The target was the class Ib ribonucleoside-diphosphate reductase assembly flavoprotein NrdI, from Bacilli.

Target sequence: MKIAYFSVTGQTRRFIKKLALPADEVYEIDPTGTFKEFDEPFVLITPTYEDNITEPVRDFLDTGANATYLKGIVGTGNRNFAQLFIFTARDLARDYQVPIIYAFEFNGTPKDVTNFKKAVKKLESQND

Starting nanobody (VHH), numbered sequentially along the chain: EVQLVESGGGVVQPGGSLRLSCAASGFTYPIQEVYWYRQAAGIERELIASIAKTGYAQYVDSVKGRFTISRDNSENTMYLQMNSLRAEDTGLYYCAADTSDPDNTDPGLYYWGQGTLVTVSS

Computed backbone of the complex, before any changes:
Amino acid sequence: MKIAYFSVTGQTRRFIKKLALPADEVYEIDPTGTFKEFDEPFVLITPTYEDNITEPVRDFLDTGANATYLKGIVGTGNRNFAQLFIFTARDLARDYQVPIIYAFEFNGTPKDVTNFKKAVKKLESQND
Amino acid sequence: EVQLVESGGGVVQPGGSLRLSCAASGFTYPIQEVYWYRQAAGIERELIASIAKTGYAQYVDSVKGRFTISRDNSENTMYLQMNSLRAEDTGLYYCAADTSDPDNTDPGLYYWGQGTLVTVSS
């Protein structure tokens, strides 16, 4: 399963590094460049910020056929925001009609890495 | 040139102990966080422990209470003390380091050692 992610402060990027995946399995959404057009299934990892900051995520998903290949969303945030925890991921999951498969805080723990990988494998078995 | 070299692997009986070392050299940027991964045959690499520059350590549940990650910043060496070893701990153990290197923008790229083999068998 390919992974697309957005990182504002570098915290999400640090989580990606912990996954220890080959570089061709991951894609960073860069708002200053041309968005990749996926032609295979992927999951999205998104931080939680106001819509004007996370707008590039929507622009990426609306590029080419990316929305049709999106299979699940992972949200990262700060649980101190209580009911607002991972609201960016929740809004995207609603709008693009895909499940939230996992959530964690900041750059994640070793346990989050293990649980994220389990969630992705479960998603892969459901889409086969 | 950046290098991480693991050592201390070997054959040990269940319930035994090993101390793994990871010697770092050639780093031009501060090491921010150090990790230990392990890989059993036919299984993907598993992150088992991390330690921040501040000394804050975190573990997966399967090793918590048995393994201790530590670092000696003065010798640029990191350690994994493994106690109460079990057969399922058998595998190749890698250290990895994350730095503040601005040129390392590719996700999933740490500096990696070549690994040290740990075999737990009776």

All structures and effects on binding described here were computed, and none was measured in the laboratory.

The variant Y59I, in the binder's CDR2, was predicted to bind more loosely than the parent, here the starting nanobody, and was dropped. Y59 had only grazed target P110, and isoleucine made no lasting contact. Elsewhere, the salt bridge from binder E44 to target K121 disappeared. With so little direct contact at position 59, the cause of the loss was unclear.

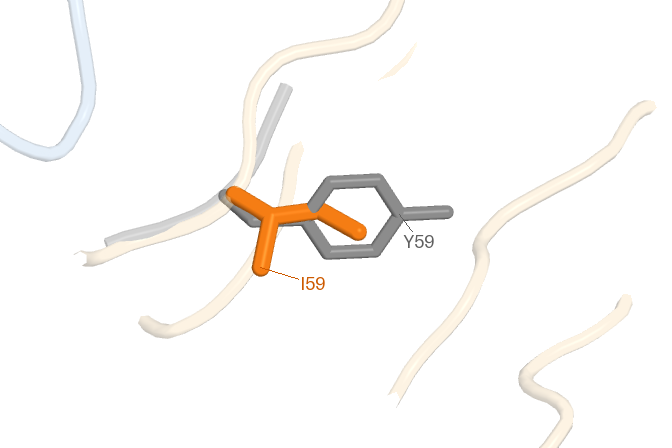
Binder substitution Y59I, with the old side chain in gray and the new one in orange; target residues, blue in close-ups, are too distant to be drawn here. Dashes in these pictures mark polar contacts in a single prediction; the text counts only contacts that most of the models share.

Owing to G108P in CDR3, the modelled complex weakened sharply, and the parent stayed. G108 had lightly touched target K17, whereas the proline variant could not be placed on the target with confidence. Glycine allows backbone angles that proline forbids, so the loop may have lost a shape it needed.

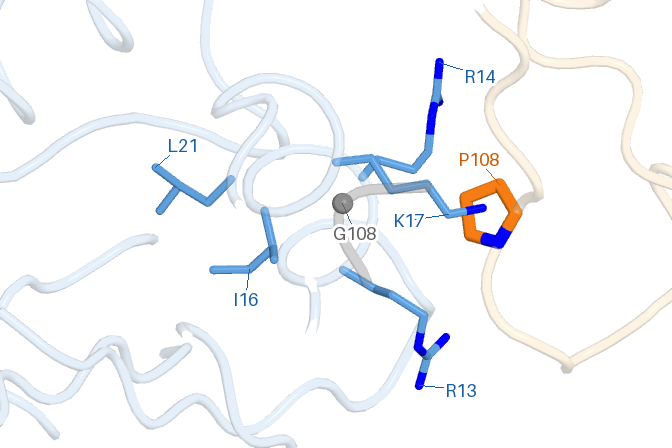
G108P laid onto the parent's pose, with target R13, R14, I16, K17 and L21.

As for P107W, also in CDR3, the binder ended up with far worse predicted binding, and proline was retained. P107 had rested against V26 on a target strand, but with tryptophan no reliable binding mode emerged. The large indole may not have fitted where the compact proline ring sat, and the loop also gave up proline's rigidity.

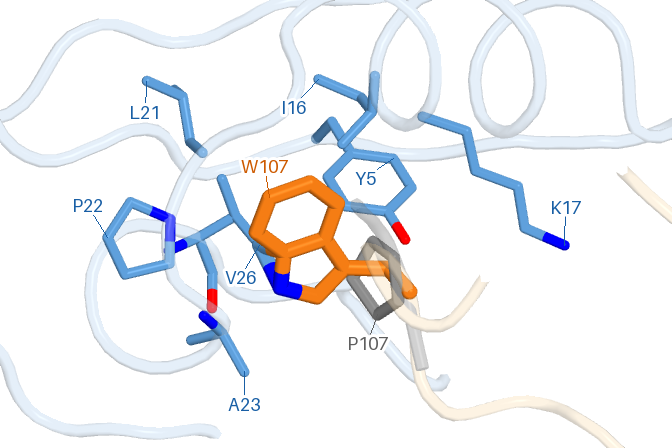
P107W among target residues including Y5, I16, K17 and V26.

The CDR1 variant E33S was expected to bind much more loosely than the parent and was set aside. E33 had formed a salt bridge with R14 on a target helix, and with serine the nanobody's placement became uncertain. A short, neutral side chain cannot replace that charge pair, which suggested that the glutamate helped anchor the complex.

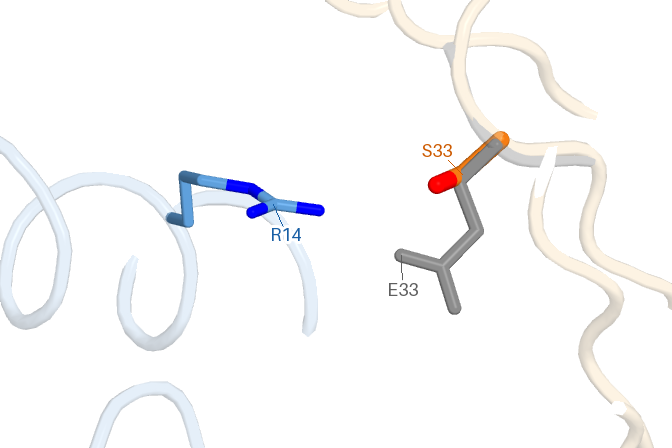
E33S laid onto the parent's pose, with target R14.

With L109N in CDR3, the computed complex held about as well as before, so the parent was unchanged. L109 had only brushed target K17, and asparagine found no regular partner. Binder N104 gained a backbone hydrogen bond to target K17, while binder E44 lost its salt bridge to target K121. These changes may have offset each other, or neither mattered much.

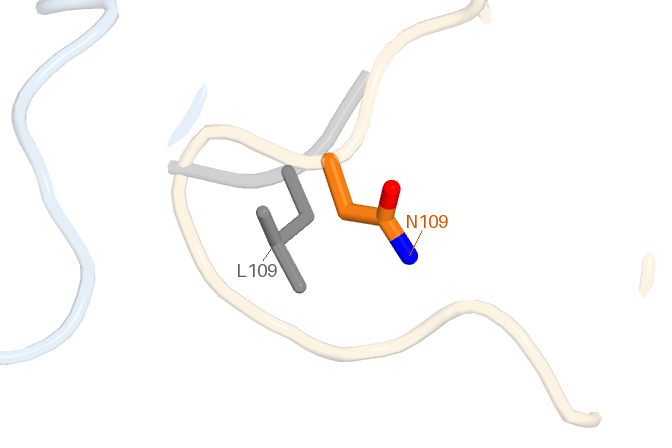
L109N, with no target residue near enough to be drawn.

As for G108E, the binder was predicted to bind far worse, and glycine stayed. The glancing contact with target K17 gave way to a complex with no dependable arrangement, although glutamate could in principle pair with lysine. Together with the proline result, this suggested that this point in CDR3 needed glycine's small size or backbone freedom.

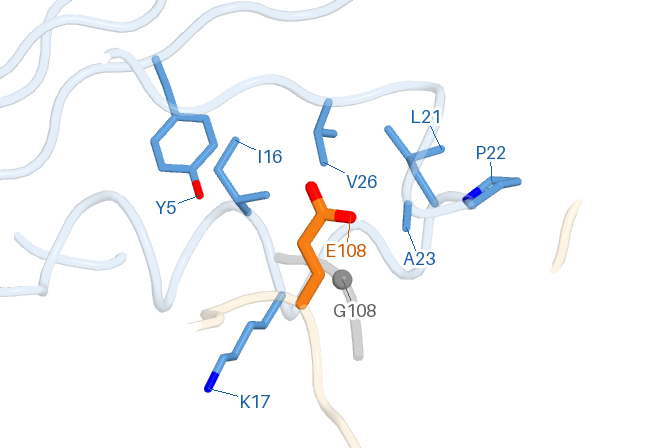
G108E laid onto the parent's pose, with target residues including Y5, I16, K17 and V26.

The CDR3 variant Y110L was predicted to bind more tightly than the parent and replaced it. Tyrosine and leucine both packed against target K17, so the contacts alone did not explain the gain. Lysine has a long nonpolar stem beneath its charged tip, and a smaller aliphatic side chain may have fitted that stem better than the aromatic ring.

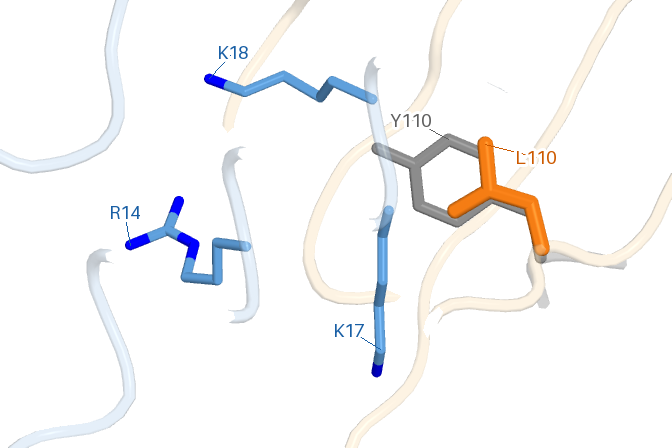
Y110L beside target R14, K17 and K18.

Owing to Y35V in CDR1, the predicted complex weakened, and the substitution was not kept. Valine still lay against target K18, as tyrosine had. Binder E33 gained packing and a salt bridge with that lysine, and binder S50 took up contact with target P110 as binder Q58 lost it. The additions did not compensate, perhaps because valine covered less of the lysine than an aromatic ring did.

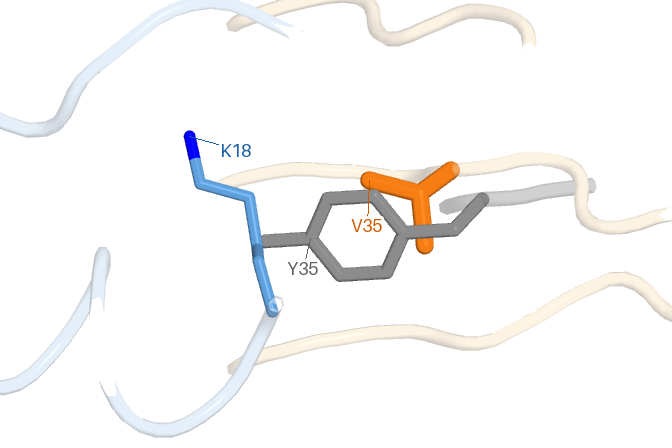
Y35V beside target K18.

As for Q58W in CDR2, the binder ended up much worse in computed binding, and the parent stood. Q58 had packed against target T109 and P110, where a loop runs into a helix. The tryptophan variant had no convincing placement, possibly because this junction offered too little room for a bulky, rigid ring system.

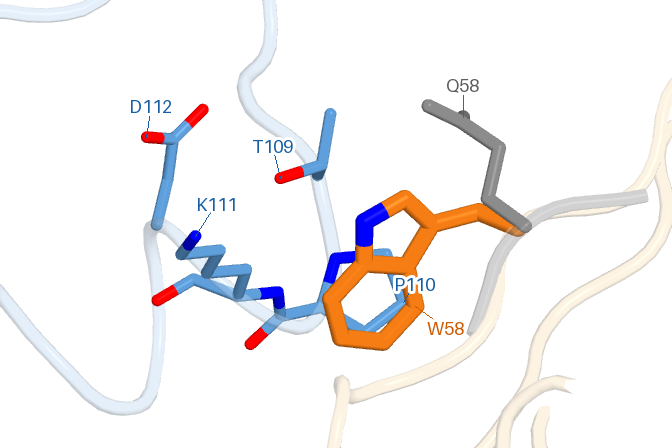
Q58W laid onto the parent's pose, with target T109, P110, K111 and D112.

The variant Y59D came out on par with the parent in predicted affinity and was not carried forward. Aspartate, like tyrosine, made only marginal contact with target P110. The aromatic ring therefore seemed dispensable, and the earlier loss with isoleucine may have reflected something particular to that residue, such as its branching next to the backbone.

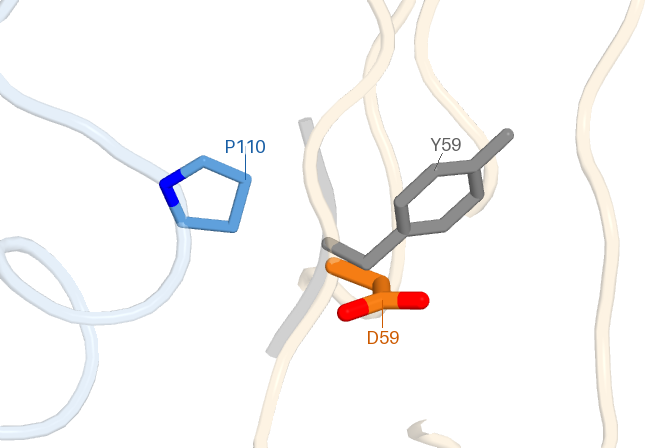
Y59D beside target P110.

With D98E in CDR3, the modelled complex remained about as stable as before, and aspartate was retained. D98 had packed against target K17 and formed a salt bridge with it, whereas the longer glutamate paired with target R14. With two basic residues a helical turn apart, the acid could apparently trade partners at little cost.

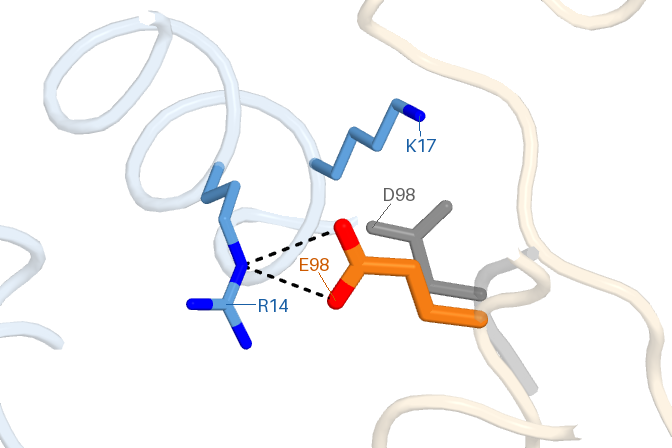
D98E with target R14 and K17.

As for Y35W, the binder was expected to bind about as well as before, so tyrosine stayed. Tryptophan extended the packing from target K18 alone to R14, K17 and K18. Binder E33 added packing with target R14 and a salt bridge to K18, and binder D98 added a salt bridge to target R14. The wider contact brought no clear benefit, which, alongside the valine result, suggested that either aromatic residue covered this site adequately.

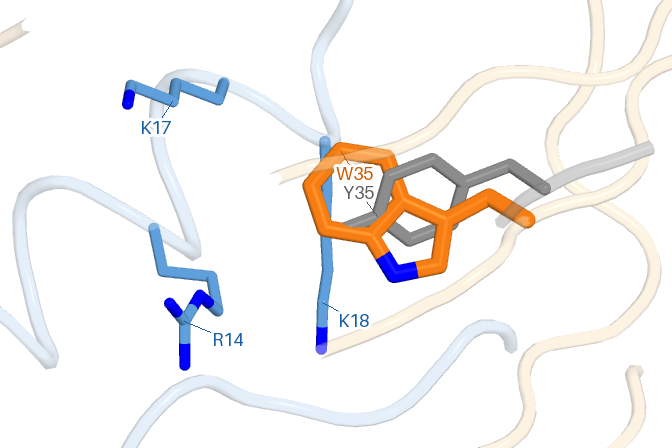
Y35W with target R14, K17 and K18.

The variant Q58D was computed to bind more tightly and became the parent, with Y110L still in place. Aspartate kept glutamine's packing against target T109 and P110. Binder S50 gained contact with target P110, and binder E33 gained packing with target R14 and a salt bridge to K18. In contrast to tryptophan, a short side chain may have let CDR2 settle into place, and negative charge generally suits the start of a helix, although D58 itself formed no salt bridge.

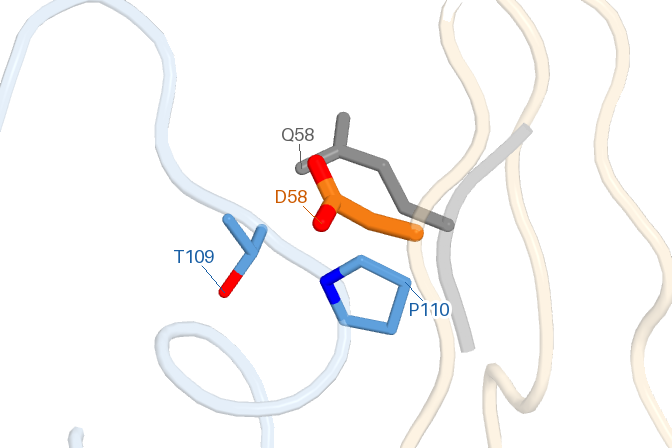
Q58D with target T109 and P110.

Owing to L110D, the complex weakened in the prediction, and leucine was kept. Leucine had packed against target K17, which aspartate scarcely reached. Binder D98 lost its packing and binder N104 its backbone hydrogen bond with the same lysine, and binder E33 lost its salt bridge to target K18. New packing of binder P107 against target A23 and binder L109 against target K17 did not make up the difference. Position 110 seemed to serve better as nonpolar cover for the lysine than as a countercharge.

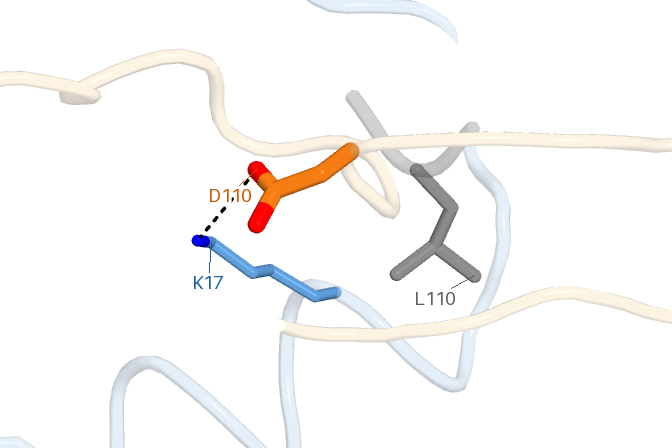
L110D beside target K17.

As for E33H, the binder ended up with far poorer predicted binding, and the variant was dropped. In this parent, E33 lay against target R14, formed a salt bridge with target K18 and hydrogen-bonded to target N107. Histidine left the binding mode unresolved. Being mostly neutral, it probably shared serine's inability to complement the basic patch.

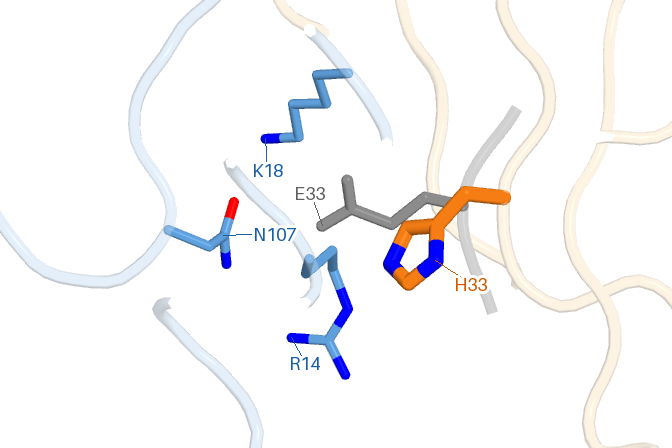
E33H with target R14, K18 and N107.

The variant L109G was predicted to bind more tightly than the parent and took its place, keeping Y110L and Q58D. Leucine had only skimmed target K17, and glycine made no persistent contact, but other CDR3 contacts changed. Binder T99 gained a backbone hydrogen bond to target R14 and binder T105 packed against target R13, while binder P107 lost its packing with target Y5 and I16. Since asparagine had not helped in an earlier parent, the gain plausibly came from glycine's flexibility more than from removing leucine.

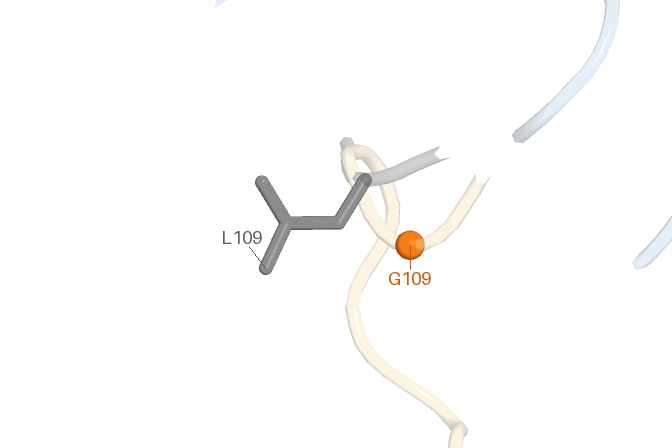
L109G, with no target residue near enough to be drawn.

Owing to D98S, the computed complex weakened greatly, and aspartate stayed. D98 had formed salt bridges with target R14 and K17 and packed against the latter, whereas serine held no stable contact. Binder E33 also lost its contacts with target R14, K18 and N107. Given that glutamate had been tolerated at position 98, negative charge appeared to be the key property, perhaps supporting the neighboring polar network too.

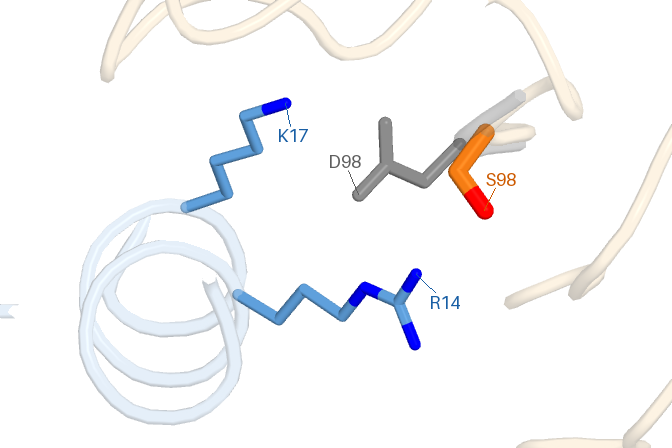
D98S with target R14 and K17.

As for E33L, the binder was modelled as binding far worse, and the parent was retained. Leucine only grazed target R14 and made neither the salt bridge to target K18 nor the hydrogen bond to target N107. The nanobody shifted on the target, and binder T99 lost its backbone hydrogen bond to target R14. As with serine and histidine, the missing carboxylate was the likely cause.

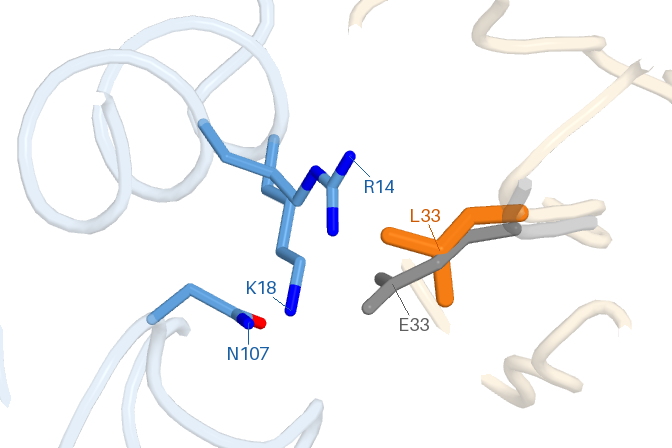
E33L with target R14, K18 and N107.

The best design overall combined Q58D, L109G and Y110L. It had a confidently modelled interface and was predicted to bind far better than the starting nanobody.

Final sequence: EVQLVESGGGVVQPGGSLRLSCAASGFTYPIQEVYWYRQAAGIERELIASIAKTGYADYVDSVKGRFTISRDNSENTMYLQMNSLRAEDTGLYYCAADTSDPDNTDPGGLYWGQGTLVTVSS

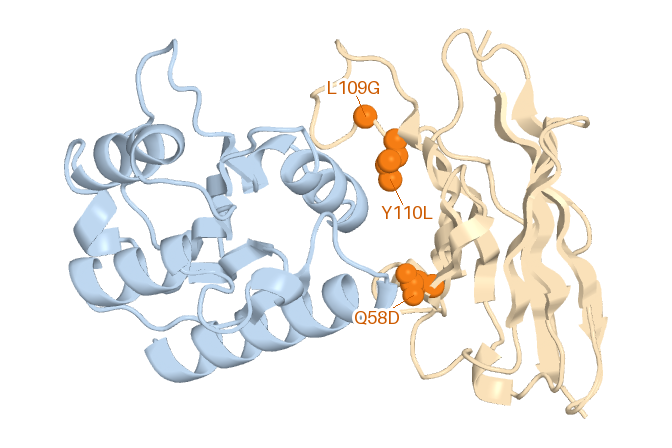
The whole final complex, with the target in pale blue, the binder in pale orange and the side chains that differ from the start as orange spheres.

Against NrdI, the predictions favored a binder that met the basic helix bearing target R14, K17 and K18 with both charge and nonpolar cover. The charge came from glutamate at binder position 33 and either acid at 98. The cover came from tyrosine or tryptophan at 35, over target K18, and from leucine at 110, against target K17. In CDR3, the preferred residues were a compact proline at 107, against target V26, and glycines at 108 and 109, which probably let the loop follow the surface.

At the second patch, around target T109 and P110, the predictions favored a short acidic side chain at binder position 58, with binder S50 packing alongside. The framework also contributed, though it was never varied: binder Y37, L47, V60 and W112 supplied hydrogen bonding or packing, and binder E44 and D61 paired with target K117 and K111, respectively. The substitutions to avoid most, by predicted binding, were those that removed the acid at 33 or 98, put tryptophan at 58 or 107, or replaced the glycine at 108. Valine at 35, isoleucine at 59 and aspartate at 110 carried smaller but clear predicted costs.